Engineer: The target is the transcriptional regulatory protein DegU from Amycolatopsis, possibly just one domain: MSALPERVAIIANDPISGEGAAAYLRGTPRYAVMAAGEVPRADVLLVIVPEVREKTLADLARIRRTALVADVRAVLVTDRIEKAELGRLGGFGLSAVLYRGSATREKILDALAARVPSAEPEDTRATRLTHEFRTSEGEARYPRGFLDRHRLQSREVEILGLLADGFGTVEIADRMAYSERTIKNIISTLLVRFDLRNRSHAVAYALRTGII

The starting design is a 76-residue minibinder: MSKTFEELLLELIEKMKKAYEYGDEEANEEAWDIFEELFPGLSEEKEDEIFKLVLKANNYTPEELKEKIKAIIEEN

Backbone model:
């Protein structure tokens, strides 16, 4: 017996984005696009909005309450997102987030295939998805410059190591012969680049990824 | 004679964006001068939180931004 296609409901705030996504999916036997009245039967929701608003969350809550599928997944395609907003979306089975400017056919298909690890904590998921979004955003906006942004310079690695050893800005600046403002700029840039909550989170990120 | 909080905040947003996007050291120095005028005596943790918020200022109305900054300053 052949496998049945996964049922996709497209939730878009504009007809062009919705029809474009539908066209991508009609080219593959893996997915079947659901009609508007069939949303409760969807296996995965493809949500395409310029930003997550309270209306977006209310609509997803309504869809989840009426879903006929126990573990409906969600894929978000958006222009911007905050980690806090991803945390609020965790209750809706959010498995992937894409920057709309880089949402090619291939990337949408890859995102639809993504699964949430069954034991992944909410905060870990939000951090991972924020990272994936920022990577896709950088690739669309600054293709060559984005690769440079993901390469850590030796001074950045050294600062992360000193933070892990418990040194503060003054001590790091003194050890590295930089001004405190330069150290603050480098650290704050790392926090923004990787959407990290604070310096402790940056150290944990660096340890988990093997940077230090 | 002196600039308002809102005027300084807008200037901070512009200078920090320049420092972040272009590696502009002069803009970074100017931004930290403004930051220290607006937010003296904050912990490094609160400075980081406000810095991140300022770089994402386009996501908020001015009123939302001010309320978020106030909440960070008032955290225990």
């Amino acid at each position: 017996m052949s496998a049945l296609p996964e049922r996709v409901a497209i939730i878009a705030n504009d007809p062009i984005s919705g029809e474009g996504a539908a066209a991508y999916l009609r080219g593959t036997p893996r997915y079947a696009v659901m009609a508007a009245g069939e949303v409760p039967r969807a296996d995965v929701l493809l949500v395409i909005v310029p930003e997550v608003r309270e209306k977006t969350l209310a609509d997803l809550a309504r869809i989840r309450r009426t879903a006929l599928v126990a573990d409906v997944r969600a894929v978000l395609v958006t222009d911007r997102i905050e980690k806090a907003e991803l945390g609020r979306l965790g209750g809706f089975g959010l498995s992937a987030v894409l920057y709309r400017g880089s949402a090619t056919r291939e990337k949408i298909l890859d995102a639809l295939a993504a699964r949430v690890p069954s034991a992944e904590p909410e905060d870990t998921r939000a951090t991972r998805l924020t990272h994936e979004f920022r990577t896709s955003e950088g690739e669309a906006r600054y293709p060559r410059g984005f690769l440079d942004r993901h390469r850590l310079q030796s001074r950045e690695v050294e600062i992360l190591g000193l933070l892990a050893d418990g040194f503060g800005t003054v001590e790091i600046a003194d050890r590295m012969a930089y001004s405190e403002r330069t150290i603050k700029n480098i650290i704050s840039t790392l926090l923004v680049r990787f959407d990290l909550r604070n310096r402790s989170h940056a150290v944990a990120y660096a340890l988990r990824t093997g940077i230090i | 004679m002196s600039k308002t909080f809102e005027e300084l905040l807008l200037e901070l947003i512009e200078k920090m964006k320049k420092a972040y996007e272009y590696g502009d050291e002069e803009a970074n120095e100017e931004a930290w001068d403004i930051f220290e005028e607006l937010f003296p005596g904050l912990s490094e943790e609160k400075e980081d939180e406000i810095f991140k918020l300022v770089l994402k200022a386009n996501n908020y109305t001015p009123e939302e931004l001010k309320e978020k900054i106030k909440a960070i300053i008032e955290e225990n």

How does it sit?

Analyst: The structures and binding effects here are all predicted, not measured. On binder helix 2, E29, D33 and E36 form salt bridges with target R181, while W32 rests against target R181 and K184. On helix 3, E44 and D48 pair with target R199, and E47 with target K184. Helix 1 places Y20 against target T189.

Engineer: The first round is K52V, in helix 3. The lysine touches target L191 and V192 and hydrogen-bonds to the backbone of L196 and R197. What happens?

Analyst: The mutation is predicted to stabilize the complex greatly, and it is kept. Valine retains only the contacts with target L191 and V192. The binder shifts, its W32 and E45 gaining hydrogen bonds to target N185 and N198, respectively. A compact nonpolar side chain probably suits this hydrophobic patch.

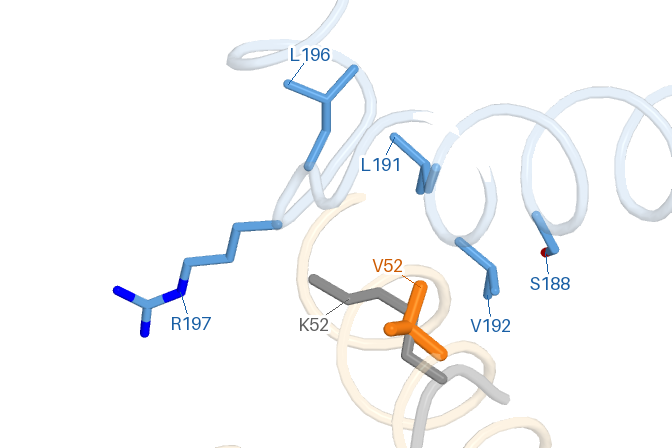
K52V near target L191, V192 and R197, with the old side chain gray, the new one orange and target residues blue. In every panel, a dashed line is a polar contact in that particular model; the text follows the consensus of the predictions, so the two can differ.

Engineer: What about E44D+E45R+E49N? These helix 3 glutamates collectively engage target T169 and R197 through S200.

Analyst: Strong destabilization is predicted, and no reliable binding arrangement emerges. Removing two acids and adding arginine beside target R197 and R199 plausibly spoils the charge match.

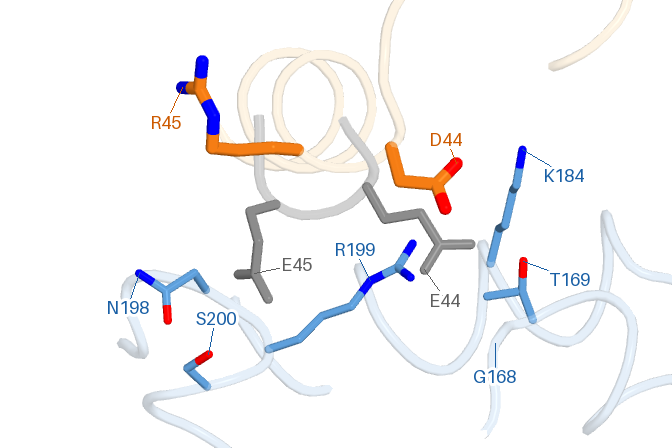
E44D+E45R near target T169, N198, R199 and S200.

Engineer: And E14K, in helix 1, where the glutamate has no lasting target contact?

Analyst: It is predicted to destabilize the complex. Lysine finds no partner either, yet binder N28 and W32 lose their hydrogen bonds to target N185. Local contacts don't explain that.

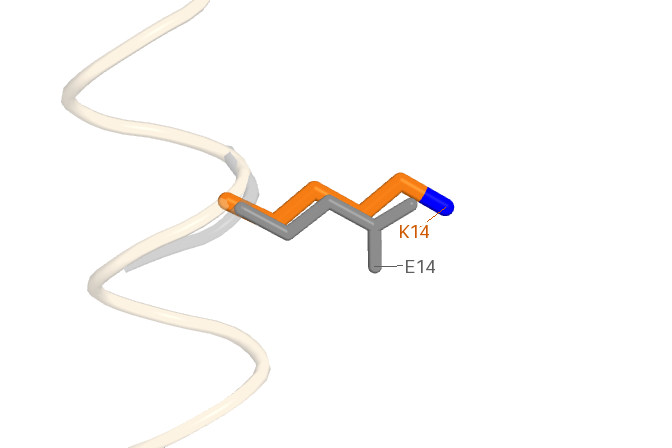
E14K, with no target residue close enough to draw.

Engineer: Next is K18F+L55Y. K18, in helix 1, has no steady partner; L55, in helix 3, touches target S188 and V192.

Analyst: The pair is predicted to stabilize the complex and joins K52V in the best design so far. Y55 touches target V192, which binder V52 releases, and F18 stays unengaged. Binder Y20 gains target V192 and R193, so redistributed packing may help, though neither mutation can be credited alone.

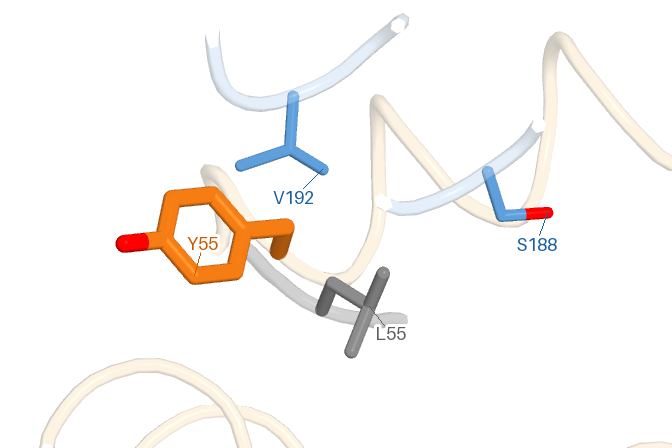
L55Y beside target S188 and V192.

Engineer: How does E29S+E49P+F51Y fare? E29 pairs with target R181, E49 engages target R197 and N198, and F51, in helix 3, lies against target S188 and V192.

Analyst: The modelled complex is destabilized. S29 reaches target R181 without a salt bridge, P49 only grazes the old partners, and Y51 keeps just target S188. Despite new polar contacts elsewhere, binder W32 loses its bond to target N185. The missing acids and a proline within a helix are plausible costs.

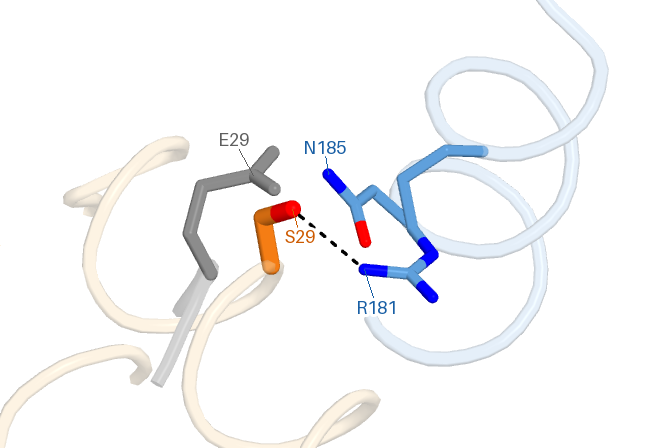
E29S near target R181 and N185, with the old binder overlaid on the new pose.

Engineer: Take E44M+E45S. E44 bonds to target T169 and R199, and E45 to target N198 and S200.

Analyst: This is predicted to destabilize the complex. In a shifted pose, M44 merely leans on target R199 and S45 hardly reaches target N198. Losing the polar network at both positions probably hurts.

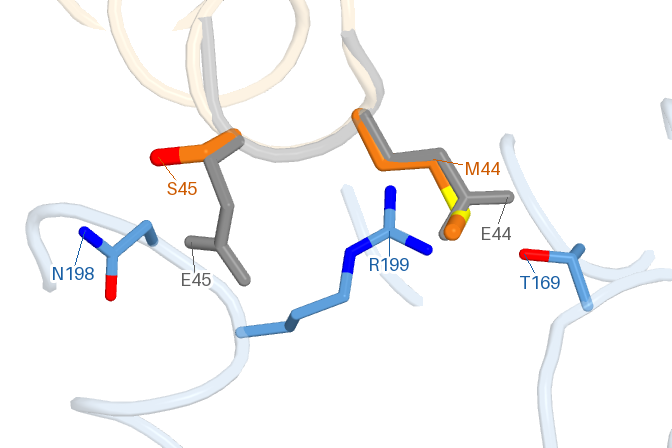
E44M+E45S near target T169, N198 and R199, with the old binder overlaid on the new pose.

Engineer: What does Y22F do? That loop tyrosine makes no consistent target contact.

Analyst: Predicted stability is about unchanged, so it is not kept. Phenylalanine is equally unengaged, suggesting the hydroxyl matters little in this pose.

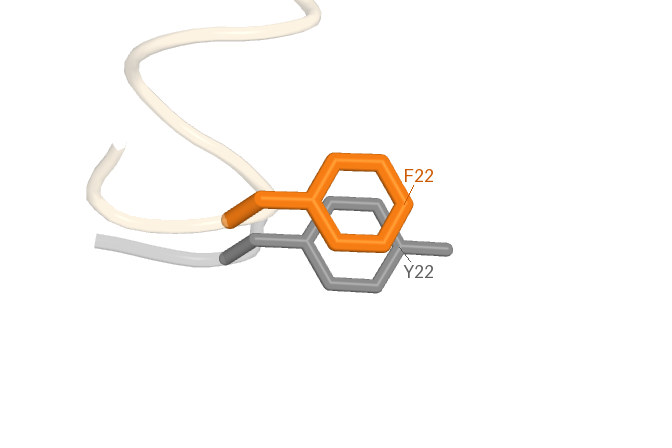
Y22F, with no target residue within drawing range.

Engineer: Suppose it comes as E14K+E21A+Y22F. None of the old residues, in helix 1 and the following loop, steadily touches the target.

Analyst: The prediction is again roughly neutral, and the set is dropped. The binder does move: A21 meets target S17, F22 meets target A21, Y24 and I108, and F18 reaches target Y24, while K14 stays free. Added contacts need not mean added stability.

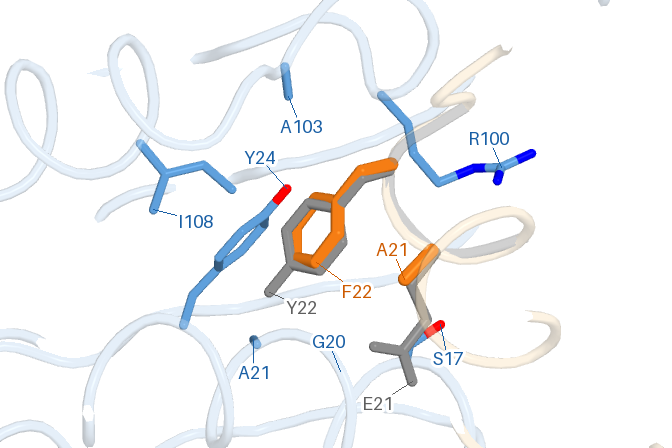
E21A+Y22F near target S17, A21, Y24 and I108, with the old binder overlaid on the new pose.

Engineer: And E44D+E45I+E49Y, at the glutamates facing target T169 and R197 through S200?

Analyst: Together they are predicted to destabilize the complex. D44 preserves its interactions, but I45 makes no hydrogen bonds, and Y49 bonds to target N198 without the salt bridge to R197. Binder W32 also loses its bond to target N185. That points tentatively to positions 45 and 49.

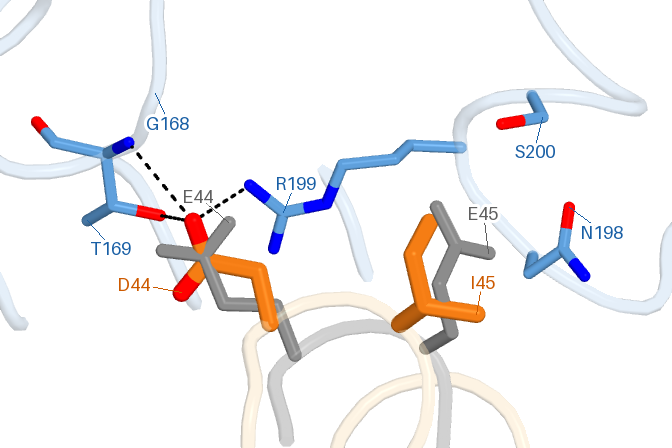
E44D+E45I near target T169, N198, R199 and S200.

Engineer: What about E14K alone, now on the design carrying F18 and Y55? E14 still lacks a steady partner.

Analyst: This time computed stability stays about level, and E14 is retained. Lysine again makes no lasting contact. Its earlier penalty apparently depends on the surrounding design.

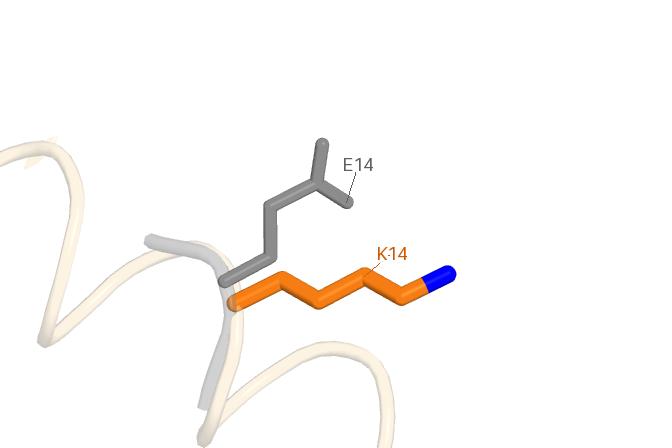
E14K, with no target residue near enough to show.

Engineer: Then comes Y22F+E25K+F51I. Y22 and helix 2's E25 are unengaged, while F51 touches target S188 and V192.

Analyst: The combination is predicted to stabilize the complex and becomes the best design so far. The binder repositions, setting F22 against target G20 and Y24. I51 keeps target S188, K25 has no steady partner, and binder V52 regains target V192. A smaller residue at 51 may let the loop settle, but the individual contributions are unresolved.

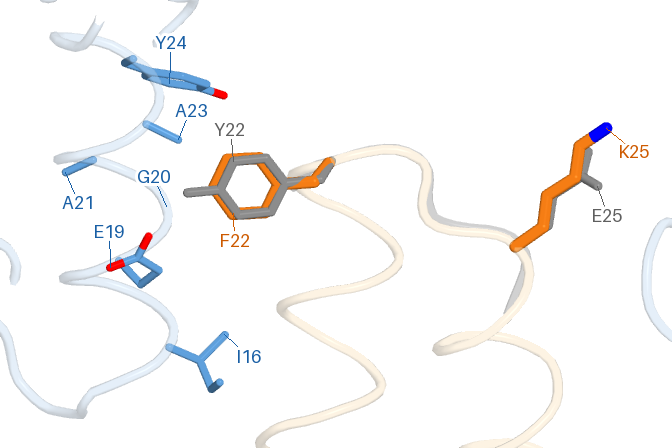
Y22F+E25K with target G20, A21 and Y24, the old binder overlaid on the new pose.

Engineer: How about N58G? This helix 3 asparagine only brushes target N13.

Analyst: Destabilization is predicted. Glycine has no steady contact, but so slight a loss explains little; its flexibility may weaken the helix.

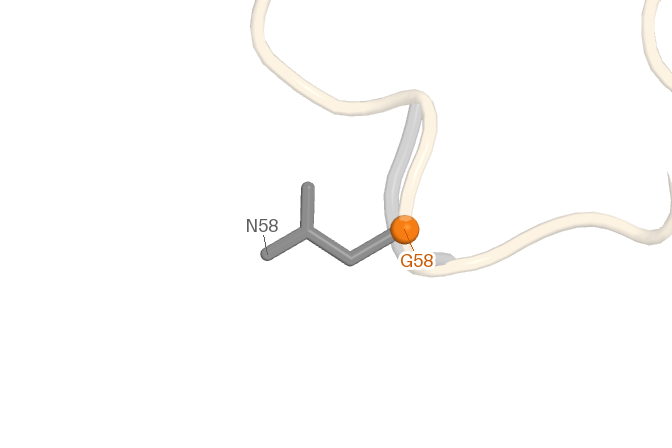
N58G, with the old binder overlaid on the new pose and no target residue close enough to draw.

Engineer: Consider E14K+K17V+E45L. In helix 1, E14 now touches target I16, and K17 sits near the like-charged target R100. E45 contacts target N198 and S200.

Analyst: These are predicted to destabilize the complex severely, leaving no trustworthy pose to inspect. Losing E45's hydrogen bonding would fit earlier rounds, though the helix 1 mutations may contribute.

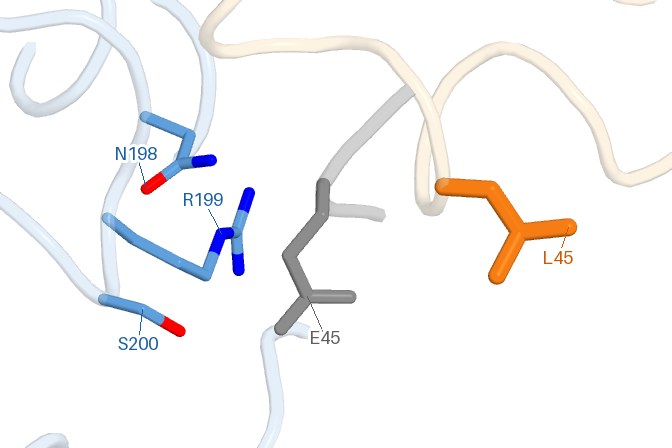
E45L near target N198, R199 and S200, with the variant overlaid on the earlier pose.

Engineer: What follows from E21A+E44A+K56R? E21 pairs with target R100, E44 with target R199 while bonding to T169, and helix 3's K56 with target D195.

Analyst: The set is predicted to stabilize the complex and is carried forward. In a shifted pose, binder A21 touches target S17 and uses its backbone to hydrogen-bond to target R100. A44 still rests on target R199. R56 keeps the salt bridge and adds a hydrogen bond to target V192's backbone. That bond and new helix 1 packing on target I16 and A23 may outweigh the lost charge pairs.

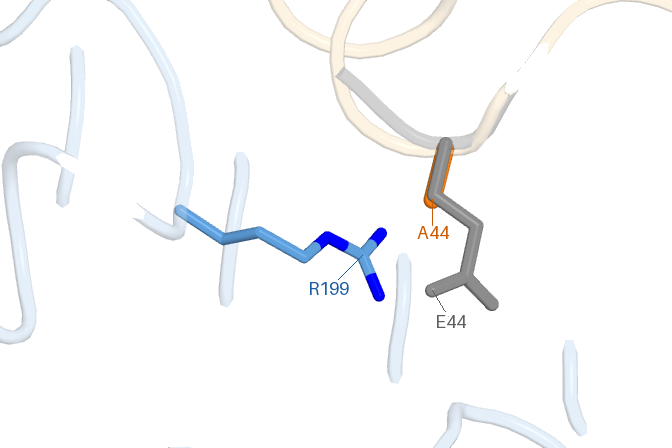
E44A beside target R199, with the old binder overlaid on the new pose.

Engineer: And E29Y+E49L? E29 pairs with target R181, and E49 engages target R197 and N198.

Analyst: The prediction is a destabilized complex. Y29 hydrogen-bonds to target S179 and R181, and L49 lies against target R197, but both salt bridges disappear, a likely cost. Binder W32 and E45 also lose their bonds to target N185 and S200.

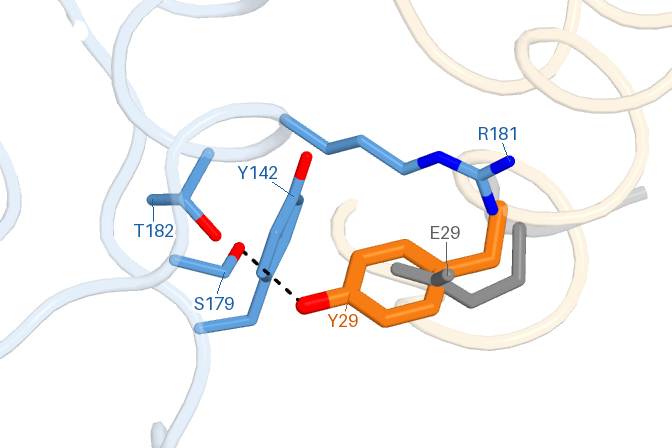
E29Y near target Y142, S179 and R181.

Engineer: What of E14D+K17R+N28L? E14 touches target A23, K17 touches target I16 and pairs with E19, and helix 2's N28 hydrogen-bonds to target Y142 and N185.

Analyst: They are predicted to destabilize the complex sharply. D14 scarcely reaches target A23, R17 keeps its neighbours without the salt bridge, and L28 touches target N185 but cannot hydrogen-bond through its side chain. Binder W32 loses its bond to target N185, and binder D24 its bridge to target R105. The combined polar losses probably matter.

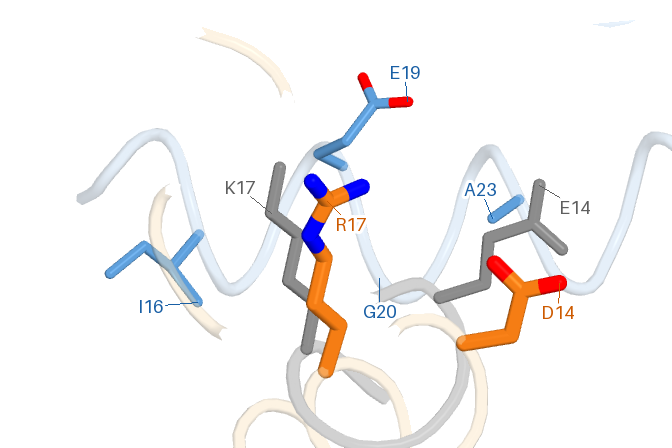
E14D+K17R near target I16, E19 and A23.

Engineer: Which design is best overall?

Analyst: The one carrying K18F+E21A+Y22F+E25K+E44A+F51I+K52V+L55Y+K56R, predicted to form a far more stable complex than the start, with a confidently modelled interface: MSKTFEELLLELIEKMKFAYAFGDKEANEEAWDIFEELFPGLSAEKEDEIIVLVYRANNYTPEELKEKIKAIIEEN

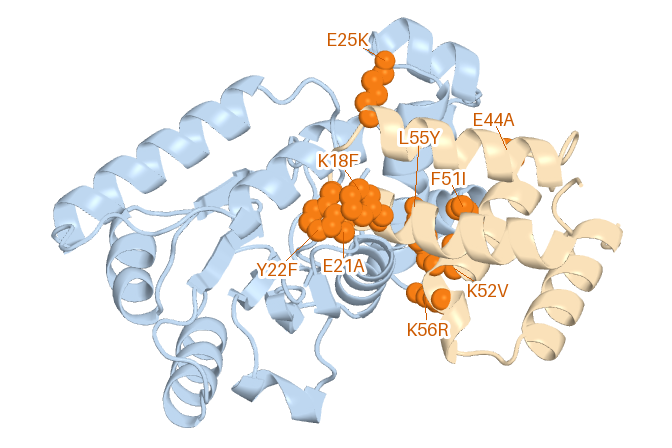
The whole final complex, with the target pale blue, the binder pale orange and side chains that differ from the start as orange spheres.

Engineer: So what does this target want from a binder?

Analyst: The predictions favor acids facing its basic residues: binder E29, D33 and E36 at target R181, E47 at target K184, D48 at target R199, and E49 at target R197. They also favor hydrogen bonds from binder E45 to target S200, and from binder N28 and W32 to target N185. Position 44 can do without its acid, at least alongside A21 and R56.

Around target S188, L191 and V192, the favored binder has compact nonpolar I51 and V52 with aromatic Y55, and R56 reaching target D195. Binder F18 and F22 cover a second patch around target Y24 and I108, beside small A21, while binder Y20 spans target I16 and V192. Among the retained mutations, only K52V shows a predicted gain on its own.

The predictions argue against glycine at binder position 58, combinations that replace E29, E45 or E49, and changes that cost W32 its hydrogen bond to target N185.